Designing a nanobody against Mariprofundus acylphosphatase

The target is acylphosphatase from Mariprofundus, possibly a single domain of it: MSCLLLRIRGRVQGVGFRYYTQAQARMLGITGWVRNMPDGSVETCICGDAEQLASMQAWLAHGPATAHVDHVEVCPAPAQTPSPDFTIT

The starting binder is a nanobody of 122 residues: QVQLQESGGGLVQAGGSLRLSCAKSGRSFGIVTSGWFRQAPGKEREFVAAIMWRSGRTNYADSVKGRFTILRDKGMNTAYLQMNSLEPEDTAVYYCAALARDLSTGQIELFWGQGTQVTVSS

Structure prediction before any mutation:
């Protein structure tokens, strides 16, 4: 079990990105959260095993059809115990 | 494109059981995960259960743990949701969902079925 903090840039707000991220996480058994950032990016913390995280990252590289992802930046994850769910904050 | 066909819904008395099926068709995609969401009138669509296609690992919403079981048959490209000890609160439209990888691009997409009604009477 490990966590990644990701910053996702592109046309990613106002396009259902957070909703689809939550749906993907729940399908994969990932816990954590996703939020819109003031600069127009989306930030997400995803926690799971290697297979779960690899699948989630593969999806986040492109997002839903309504979005356009330009870049995904991996950031140092906080040493925080995740909740048992995946929330939109 | 992946196409999902649900079946098995219907009317059942509280305490009863139903089994839903979700047959998957289409070429050029590899299934990553199959699962179900449900939507009751006036509520948001909520996660129910999912199964990782290759490993068989499952996860369930807390509200259905111990009552619902998700299974898959890789040969038939079909997932099943066995729903036992049904309660009136389980009444909803159940949507099959699948995460599938486009084999040509590597992109993962989420696909939805049309939904099947499950009604649990008291």
């Amino acid at each position: 079990m490990s966590c990644l903090l990701l910053r996702i840039r592109g046309r990613v707000q106002g396009v259902g990105f957070r909703y689809y991220t939550q749906a993907q996480a729940r399908m994969l058994g990932i816990t954590g959260w996703v939020r819109n950032m003031p600069d127009g990016s989306v930030e997400t913390c995803i926690c799971g095993d290697a297979e779960q995280l690899a699948s989630m990252q593969a999806w986040l590289a492109h997002g839903p059809a309504t979005a356009h992802v330009d870049h995904v930046e991996v950031c140092p994850a906080p040493a925080q115990t995740p909740s048992p769910d995946f929330t939109i904050t | 494109q992946v196409q999902l066909q649900e079946s098995g819904g219907g009317l059942v008395q509280a305490g009863g059981s139903l089994r839903l099926s979700c047959a998957k068709s289409g070429r050029s995609f590899g299934i990553v995960t199959s699962g179900w969401f449900r939507q009751a009138p006036g509520k948001e669509r909520e996660f129910v259960a999912a199964i990782m296609w290759r490993s068989g690992r499952t996860n369930y919403a807390d509200s259905v743990k111990g009552r619902f079981t998700i299974l898959r048959d890789k040969g038939m490209n079909t997932a099943y949701l066995q729903m036992n000890s049904l309660e009136p609160e389980d009444t909803a439209v159940y949507y099959c969902a699948a995460l599938a990888r486009d084999l040509s691009t590597g992109q993962i997409e989420l696909f939805w079925g049309q939904g099947t009604q499950v009604t649990v009477s008291s």

Numbering runs sequentially along each chain, without antibody conventions. The site is mostly helical and spans two stretches of the target, one around M27 and L28, the other from D49 to H62. The binder meets it with framework residues F37 and F47 and its three loops, CDR1 (around position 33), CDR2 (the 50s) and CDR3 (about 97 to 110). All structures and binding outcomes here come from prediction, not measurement. Each step modifies the incumbent, the best design so far, and is judged against it.

Problem. Step 1 changes T to V at position 33, S to R at 34 and Q to T at 107. T33 rests against target M27, S34 grazes it, and Q107 hydrogen-bonds to target H62. What follows?

Solution. Predicted affinity is lower. V33 and R34 keep similar contacts, and binder L110 reaches target Y20. T107 touches H62 without the hydrogen bond, but no single substitution can be blamed.

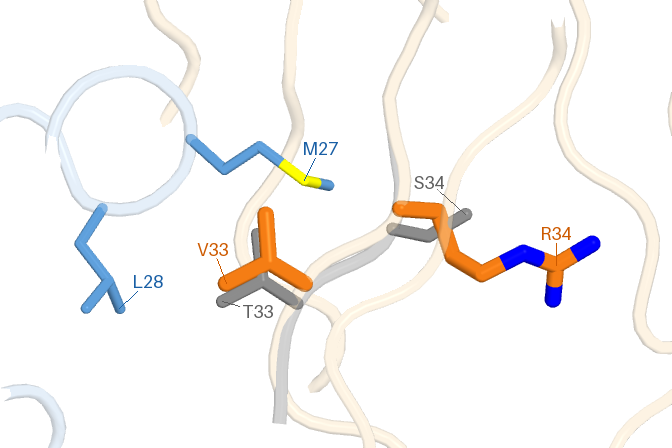
T to V at 33 and S to R at 34 near target M27 and L28, with old side chains gray, new ones orange and target residues blue. Throughout, dashed lines are the polar contacts of just the one model drawn; a bond that most other predictions lack is treated as absent in the text.

Problem. Step 2 changes the same neighbors of target M27 differently: T to I at position 33 and S to D at 34. How does this pair fare?

Solution. Predicted binding is reduced. I33 reaches target L28 as well, but binder L99 loses M27 and L28, and Q107 loses its hydrogen bond. The larger isoleucine may crowd CDR3 aside.

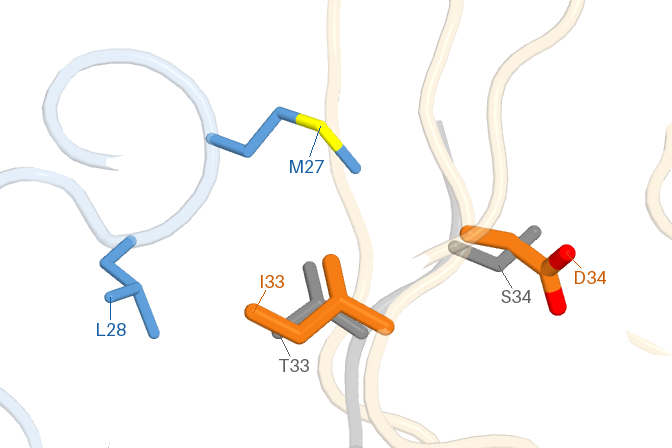
T to I at 33 and S to D at 34, with target M27 and L28.

Problem. Step 3 changes M to R at position 52 and N to D at 59. M52 lies against target L28 and E51, while N59 skims target R26 and G29. What do the charges do?

Solution. Predicted affinity decreases. D59 forms a salt bridge with R26, but R52 trades its predecessor's contacts for target Q52, and binder R57 loses its salt bridge to target D49. Giving up hydrophobic cover of L28 may outweigh the new ion pair.

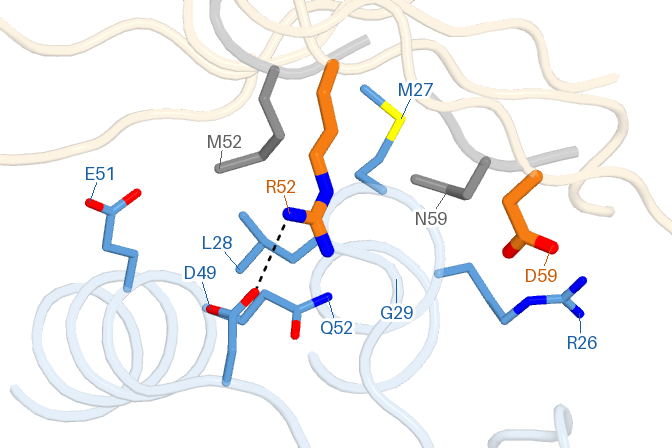
M to R at 52 and N to D at 59, with target R26, L28, D49, E51 and Q52.

Problem. Step 4 changes S to K at position 34, on the fringe of target M27, and R to Q at 57, which pairs with target D49. Does the prediction move?

Solution. Predicted binding is essentially unchanged, and the incumbent stays. K34 remains peripheral, and Q57 only brushes target D49 and Q52. The salt bridge seems dispensable, perhaps because water competes for both charges.

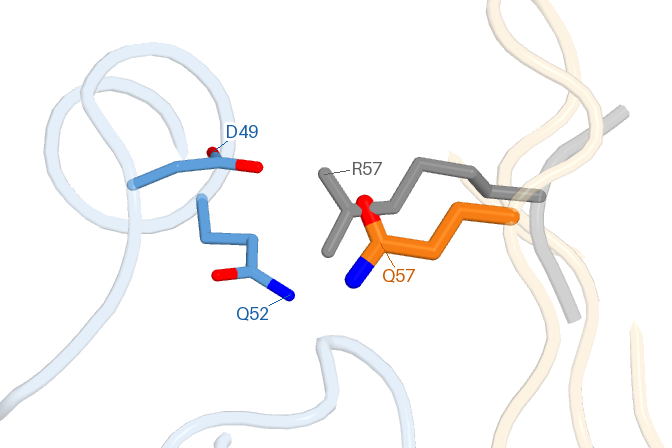
R to Q at 57, with target D49 and Q52.

Problem. Step 5 changes R to S at position 54, where the arginine lightly touches target E51. What is the effect?

Solution. Predicted affinity is about the same, so the substitution is not kept. S54 has no lasting target contact, while binder R57 gains a hydrogen bond to target Q52. R54 apparently contributes little here.

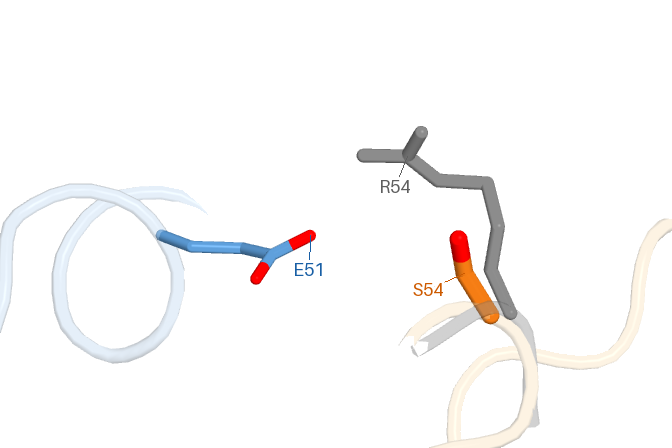
R to S at 54, with target E51.

Problem. Step 6 changes L to T at position 99 and E to D at 109. L99 lies against target Q24, M27 and L28, whereas E109 has no regular partner. How do shorter side chains fare?

Solution. Predicted affinity is higher, and both substitutions enter the incumbent. T99 hydrogen-bonds to Q24, and D109 grazes target Q24 and W59. Binder T33 now reaches L28 and L110 reaches M27. Threonine plausibly satisfies the glutamine's amide while leaving room for its neighbors, though its effect is not isolated.

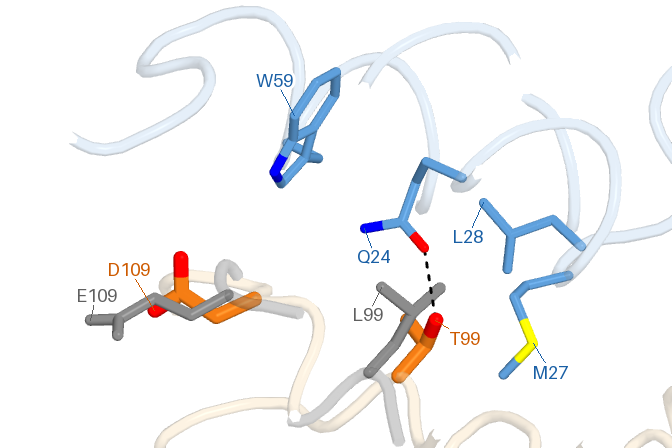
L to T at 99 and E to D at 109, with target Q24, M27, L28 and W59.

Problem. Step 7 changes Q to N at position 107 and D to Q at 109. Q107 hydrogen-bonds to target H62, and D109 borders target Q24 and W59. What happens?

Solution. The pair is disfavored by the calculation. N107 keeps the hydrogen bond and Q109 keeps the same faint contacts, so the contacts do not explain the decline.

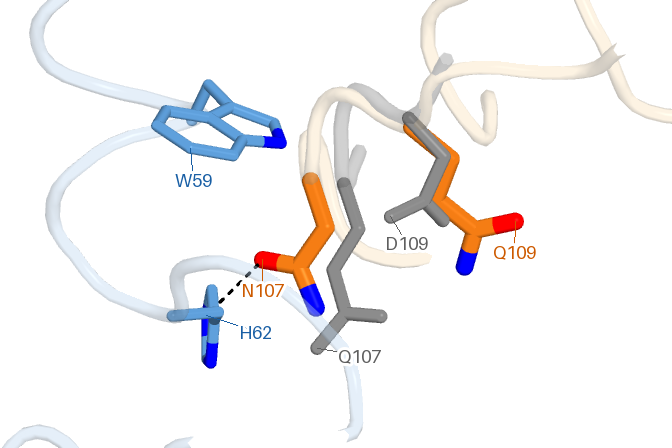
Q to N at 107 and D to Q at 109, with target W59 and H62.

Problem. Step 8 changes M to L at position 52, I to V at 108 and D to T at 109. M52 covers target L28, I108 lies on target S55, A58 and W59, and D109 skims Q24 and W59. What is the net result?

Solution. Predicted binding is about level, and nothing is carried forward. L52 keeps L28, V108 keeps A58 and W59, and T109 just reaches W59. The substitutions could be individually neutral or could cancel.

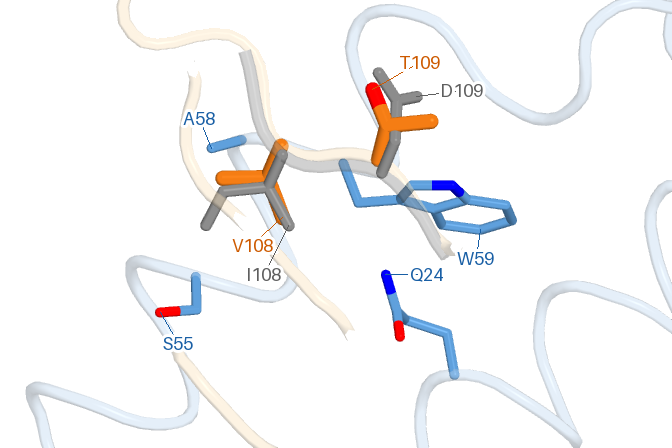
I to V at 108 and D to T at 109, with target Q24, S55, A58 and W59.

Problem. Step 9 changes Q to E at position 107, putting a charge in place of the amide bonded to target H62. How does the calculation respond?

Solution. Predicted affinity hardly moves, and the incumbent stands. E107 makes no stable target contact, and binder I108 loses target W59. The H62 hydrogen bond therefore looks optional, which weakens it as an explanation for step 1.

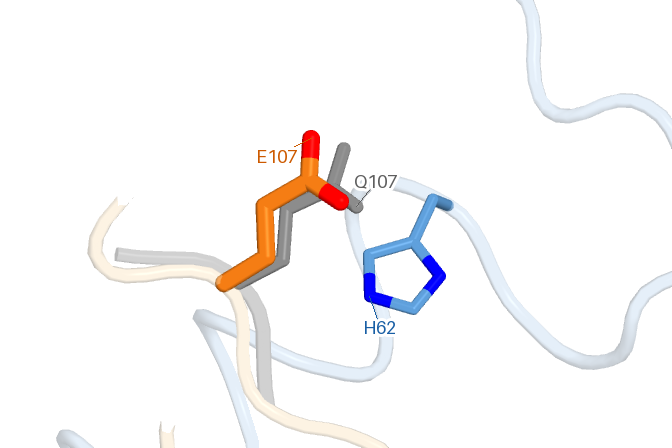
Q to E at 107, with target H62.

Problem. Step 10 changes T to W at position 33, A to H at 50 and T to L at 99. T33 and A50 touch target M27, T33 also touches L28, and T99 bonds to target Q24. What does added bulk do?

Solution. Predicted affinity is far lower, and no reliable binding arrangement emerges. New contacts cannot be read, but the rings may overfill the space that receives M27.

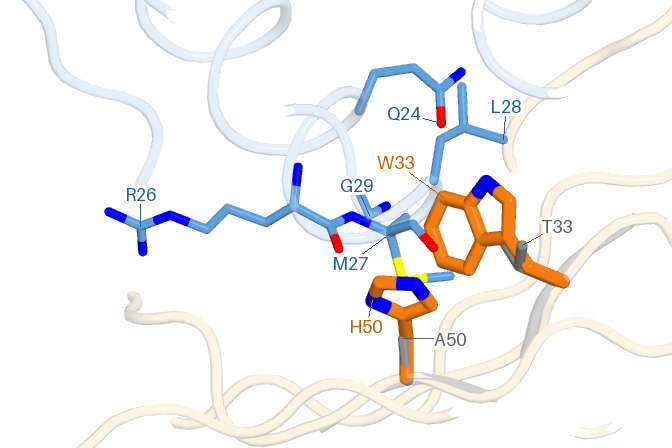
T to W at 33 and A to H at 50, overlaid on the earlier pose, with target Q24, R26, M27 and L28.

Problem. Step 11 changes T to Y at position 33 and A to W at 97. Both old residues flank target M27, with T33 also against L28. How does this aromatic pair fare?

Solution. Predicted binding is greatly reduced, again without a trustworthy model of the complex. Aromatics often suit methionine, but here the small residues probably form a hollow that rings would fill.

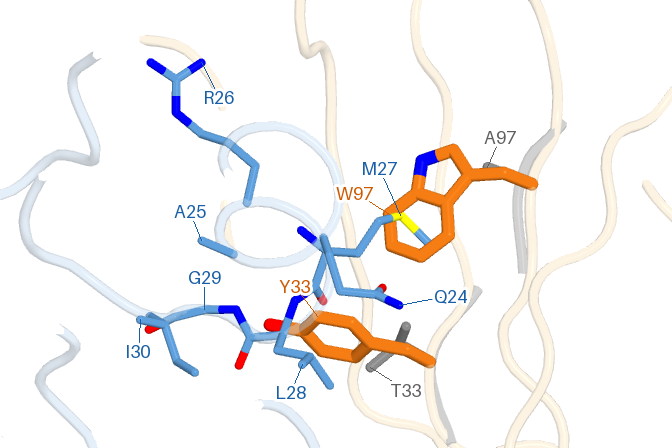
T to Y at 33 and A to W at 97, overlaid on the earlier pose, with target Q24, R26, M27 and L28.

Problem. Step 12 changes only I to V at position 108, which contacts target S55, A58 and W59. What is one carbon worth?

Solution. Predicted affinity increases, and V108 joins the incumbent. It retains A58 and W59 and lets go of S55. The shorter hydrophobic side chain may sit more comfortably against this helix. Its companions in step 8 may have masked the benefit.

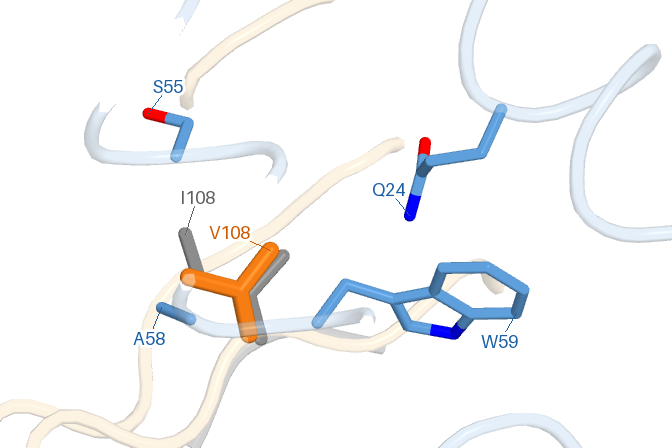
I to V at 108, with target Q24, S55, A58 and W59.

Problem. Step 13 changes T to L at position 99 and R to I at 101. These hydrogen-bond to target Q24 and S55, respectively. How do hydrophobic replacements compare?

Solution. They are computed to be strongly unfavorable. L99 shifts to target L28, and I101 has no persistent partner, although binder M52 regains target E51. Losing both hydrogen bonds is a plausible cause, with their shares unresolved.

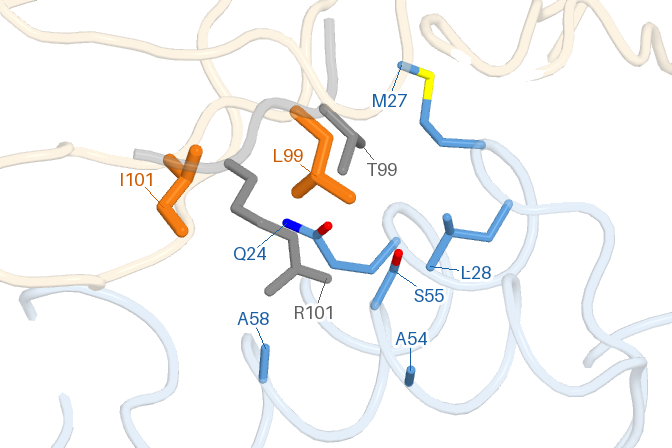
T to L at 99 and R to I at 101, with target Q24, M27, L28 and S55.

Problem. Step 14 changes S to F at position 34, A to G at 98 and L to F at 110. S34 and A98 graze target M27, while L110 rests against it. What results?

Solution. Predicted affinity is lower. F110 spreads over target Y20, A23, Q24 and M27, and binder W112 reaches target Y19, while F34 and G98 stay marginal. The broader contact does not explain the loss. Glycine might loosen CDR3, or either ring might strain the fit.

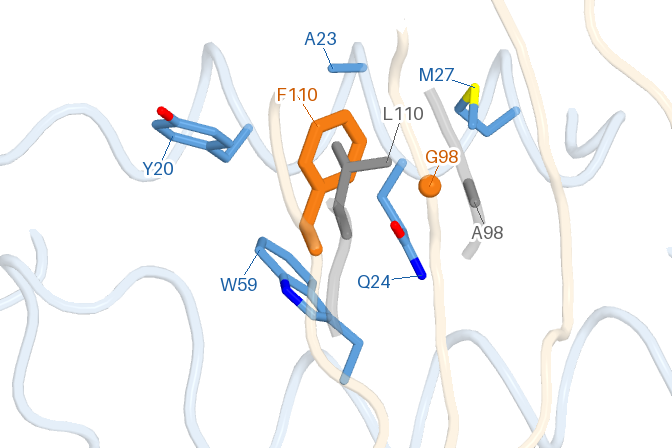
L to F at 110 and A to G at 98, with target Y20, A23, Q24 and M27.

Problem. Step 15 changes T to A at position 33, M to L at 52 and R to K at 57. T33 touches target M27 and L28, M52 covers L28, and R57 pairs with target D49. Where does this leave the design?

Solution. Predicted binding is improved, and all three are carried forward. A33 touches only M27, L52 covers L28 and target Q52, and K57 makes no consistent contact. Alanine may give M27 more room, in keeping with the setbacks involving larger residues at 33, but the credit cannot be divided.

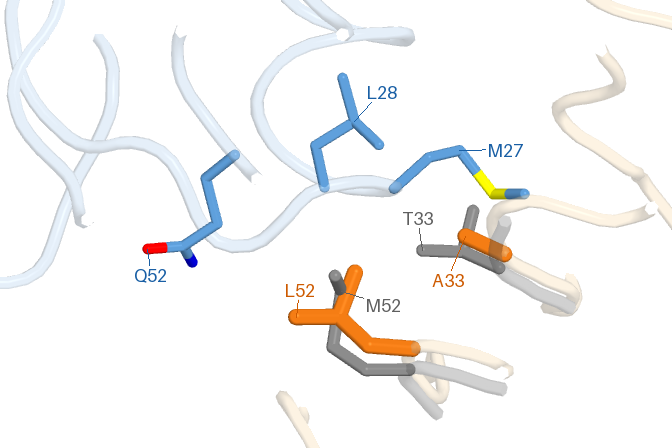
M to L at 52 and T to A at 33, with target M27, L28 and Q52.

Problem. Step 16 changes V to T at position 32, G to L at 35 and Q to L at 107. V32 skims target L28 and S55, G35 skims M27, and Q107 now simply leans on H62. What is the outcome?

Solution. Predicted affinity falls sharply, and the complex cannot be modelled with confidence. Leucine in place of glycine might obstruct the hollow for M27, though the other substitutions could also contribute.

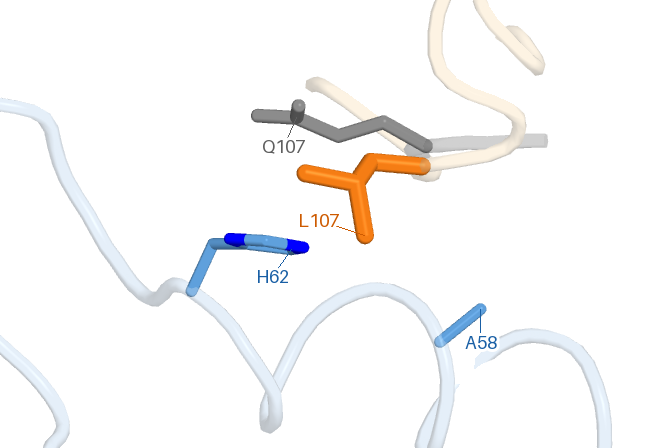
Q to L at 107, overlaid on the earlier pose, with target A58 and H62.

Problem. Step 17 changes K to R at position 57, where lysine has no regular target partner. What does the reversal do?

Solution. Predicted binding is much the same, so K57 stays. R57 restores the salt bridge to target D49 without evident benefit. This agrees with step 4 and suggests that the gain in step 15 comes from A33, L52 or both.

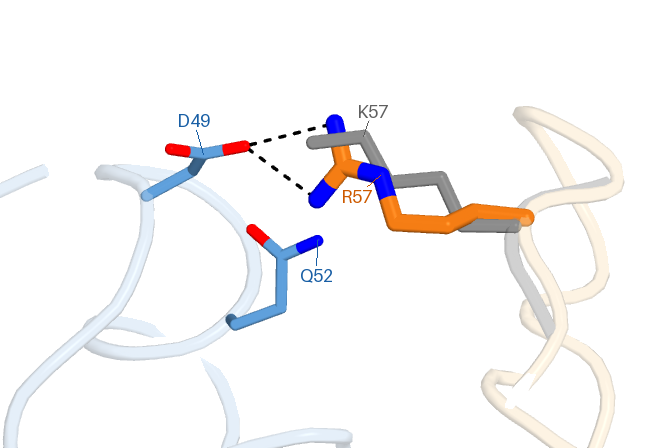
K to R at 57, with target D49 and Q52.

Problem. Step 18 changes L to F at position 52, R to D at 54 and V to T at 108. L52 touches target L28 and Q52, R54 now forms a salt bridge with target E51, and V108 meets target A58 and W59. How does the trio fare?

Solution. It is strongly disfavored by the calculation. F52 adds contact with E51, D54 disengages, and T108 loses A58. Binder S55 gains a hydrogen bond to E51, while binder N59 loses one to the backbone of target R26. Charge repulsion between D54 and E51, or a hydroxyl on the hydrophobic patch at 108, could be responsible.

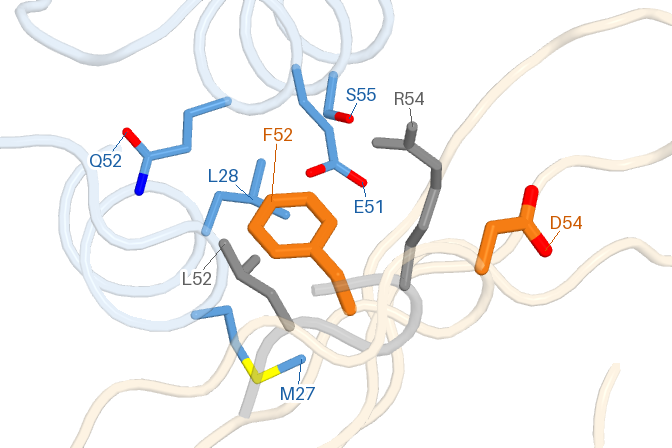
L to F at 52 and R to D at 54, with target L28, E51 and Q52.

Problem. Step 19 changes only T to H at position 99, the hydrogen-bond partner of target Q24. How does another polar residue compare?

Solution. Predicted affinity is much lower. H99 still hydrogen-bonds to Q24 but now presses against target L28, and binder L110 gains contact with Q24. The bond alone is evidently insufficient, and the ring is probably too large.

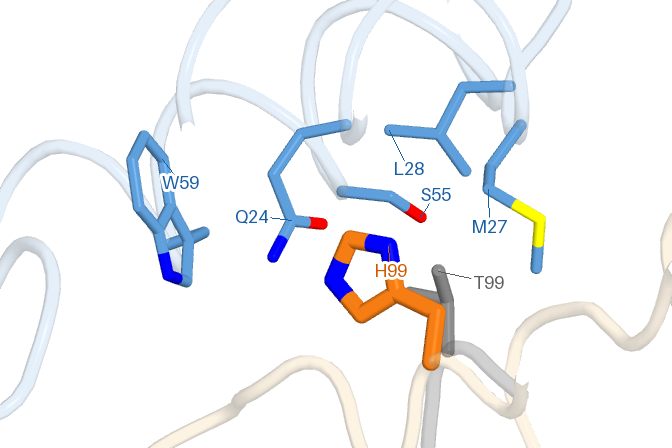
T to H at 99, with target Q24, M27, L28 and W59.

The best design overall comes from step 15. It carries A33, L52, K57, T99, V108 and D109, has a confidently modelled interface, and far exceeds the start in predicted affinity: QVQLQESGGGLVQAGGSLRLSCAKSGRSFGIVASGWFRQAPGKEREFVAAILWRSGKTNYADSVKGRFTILRDKGMNTAYLQMNSLEPEDTAVYYCAATARDLSTGQVDLFWGQGTQVTVSS

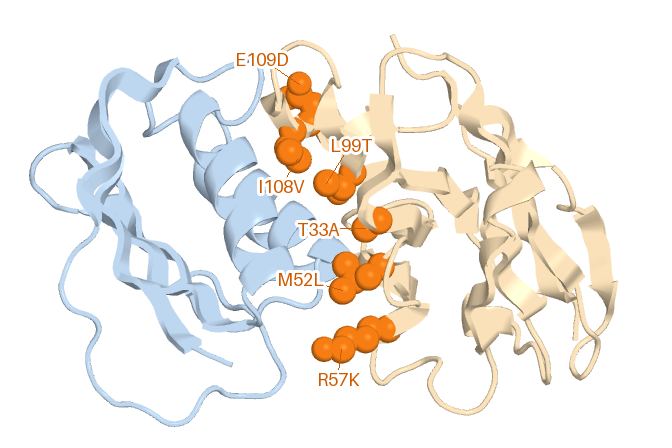
The final complex, with the target pale blue, the binder pale orange and side chains differing from the start as orange spheres.

The predictions favor a binder that leaves room for target M27, surrounding it with small residues at 33, 50 and 97, alongside F37 and L110. They favor a small hydrogen-bonding residue at 99 for target Q24, and valine at 108 against target A58 and W59. Leucine at 52 suits target L28, while F47 and N59 meet target R26. R101 and R54 are reasonable to retain, though neither is shown to be essential. The salt bridge to target D49 and the hydrogen bond to target H62 appear optional. The calculations argue against bulk around M27, a large residue at 99 and, more tentatively, an acid facing target E51. On this surface they reward a close fit more than additional contacts.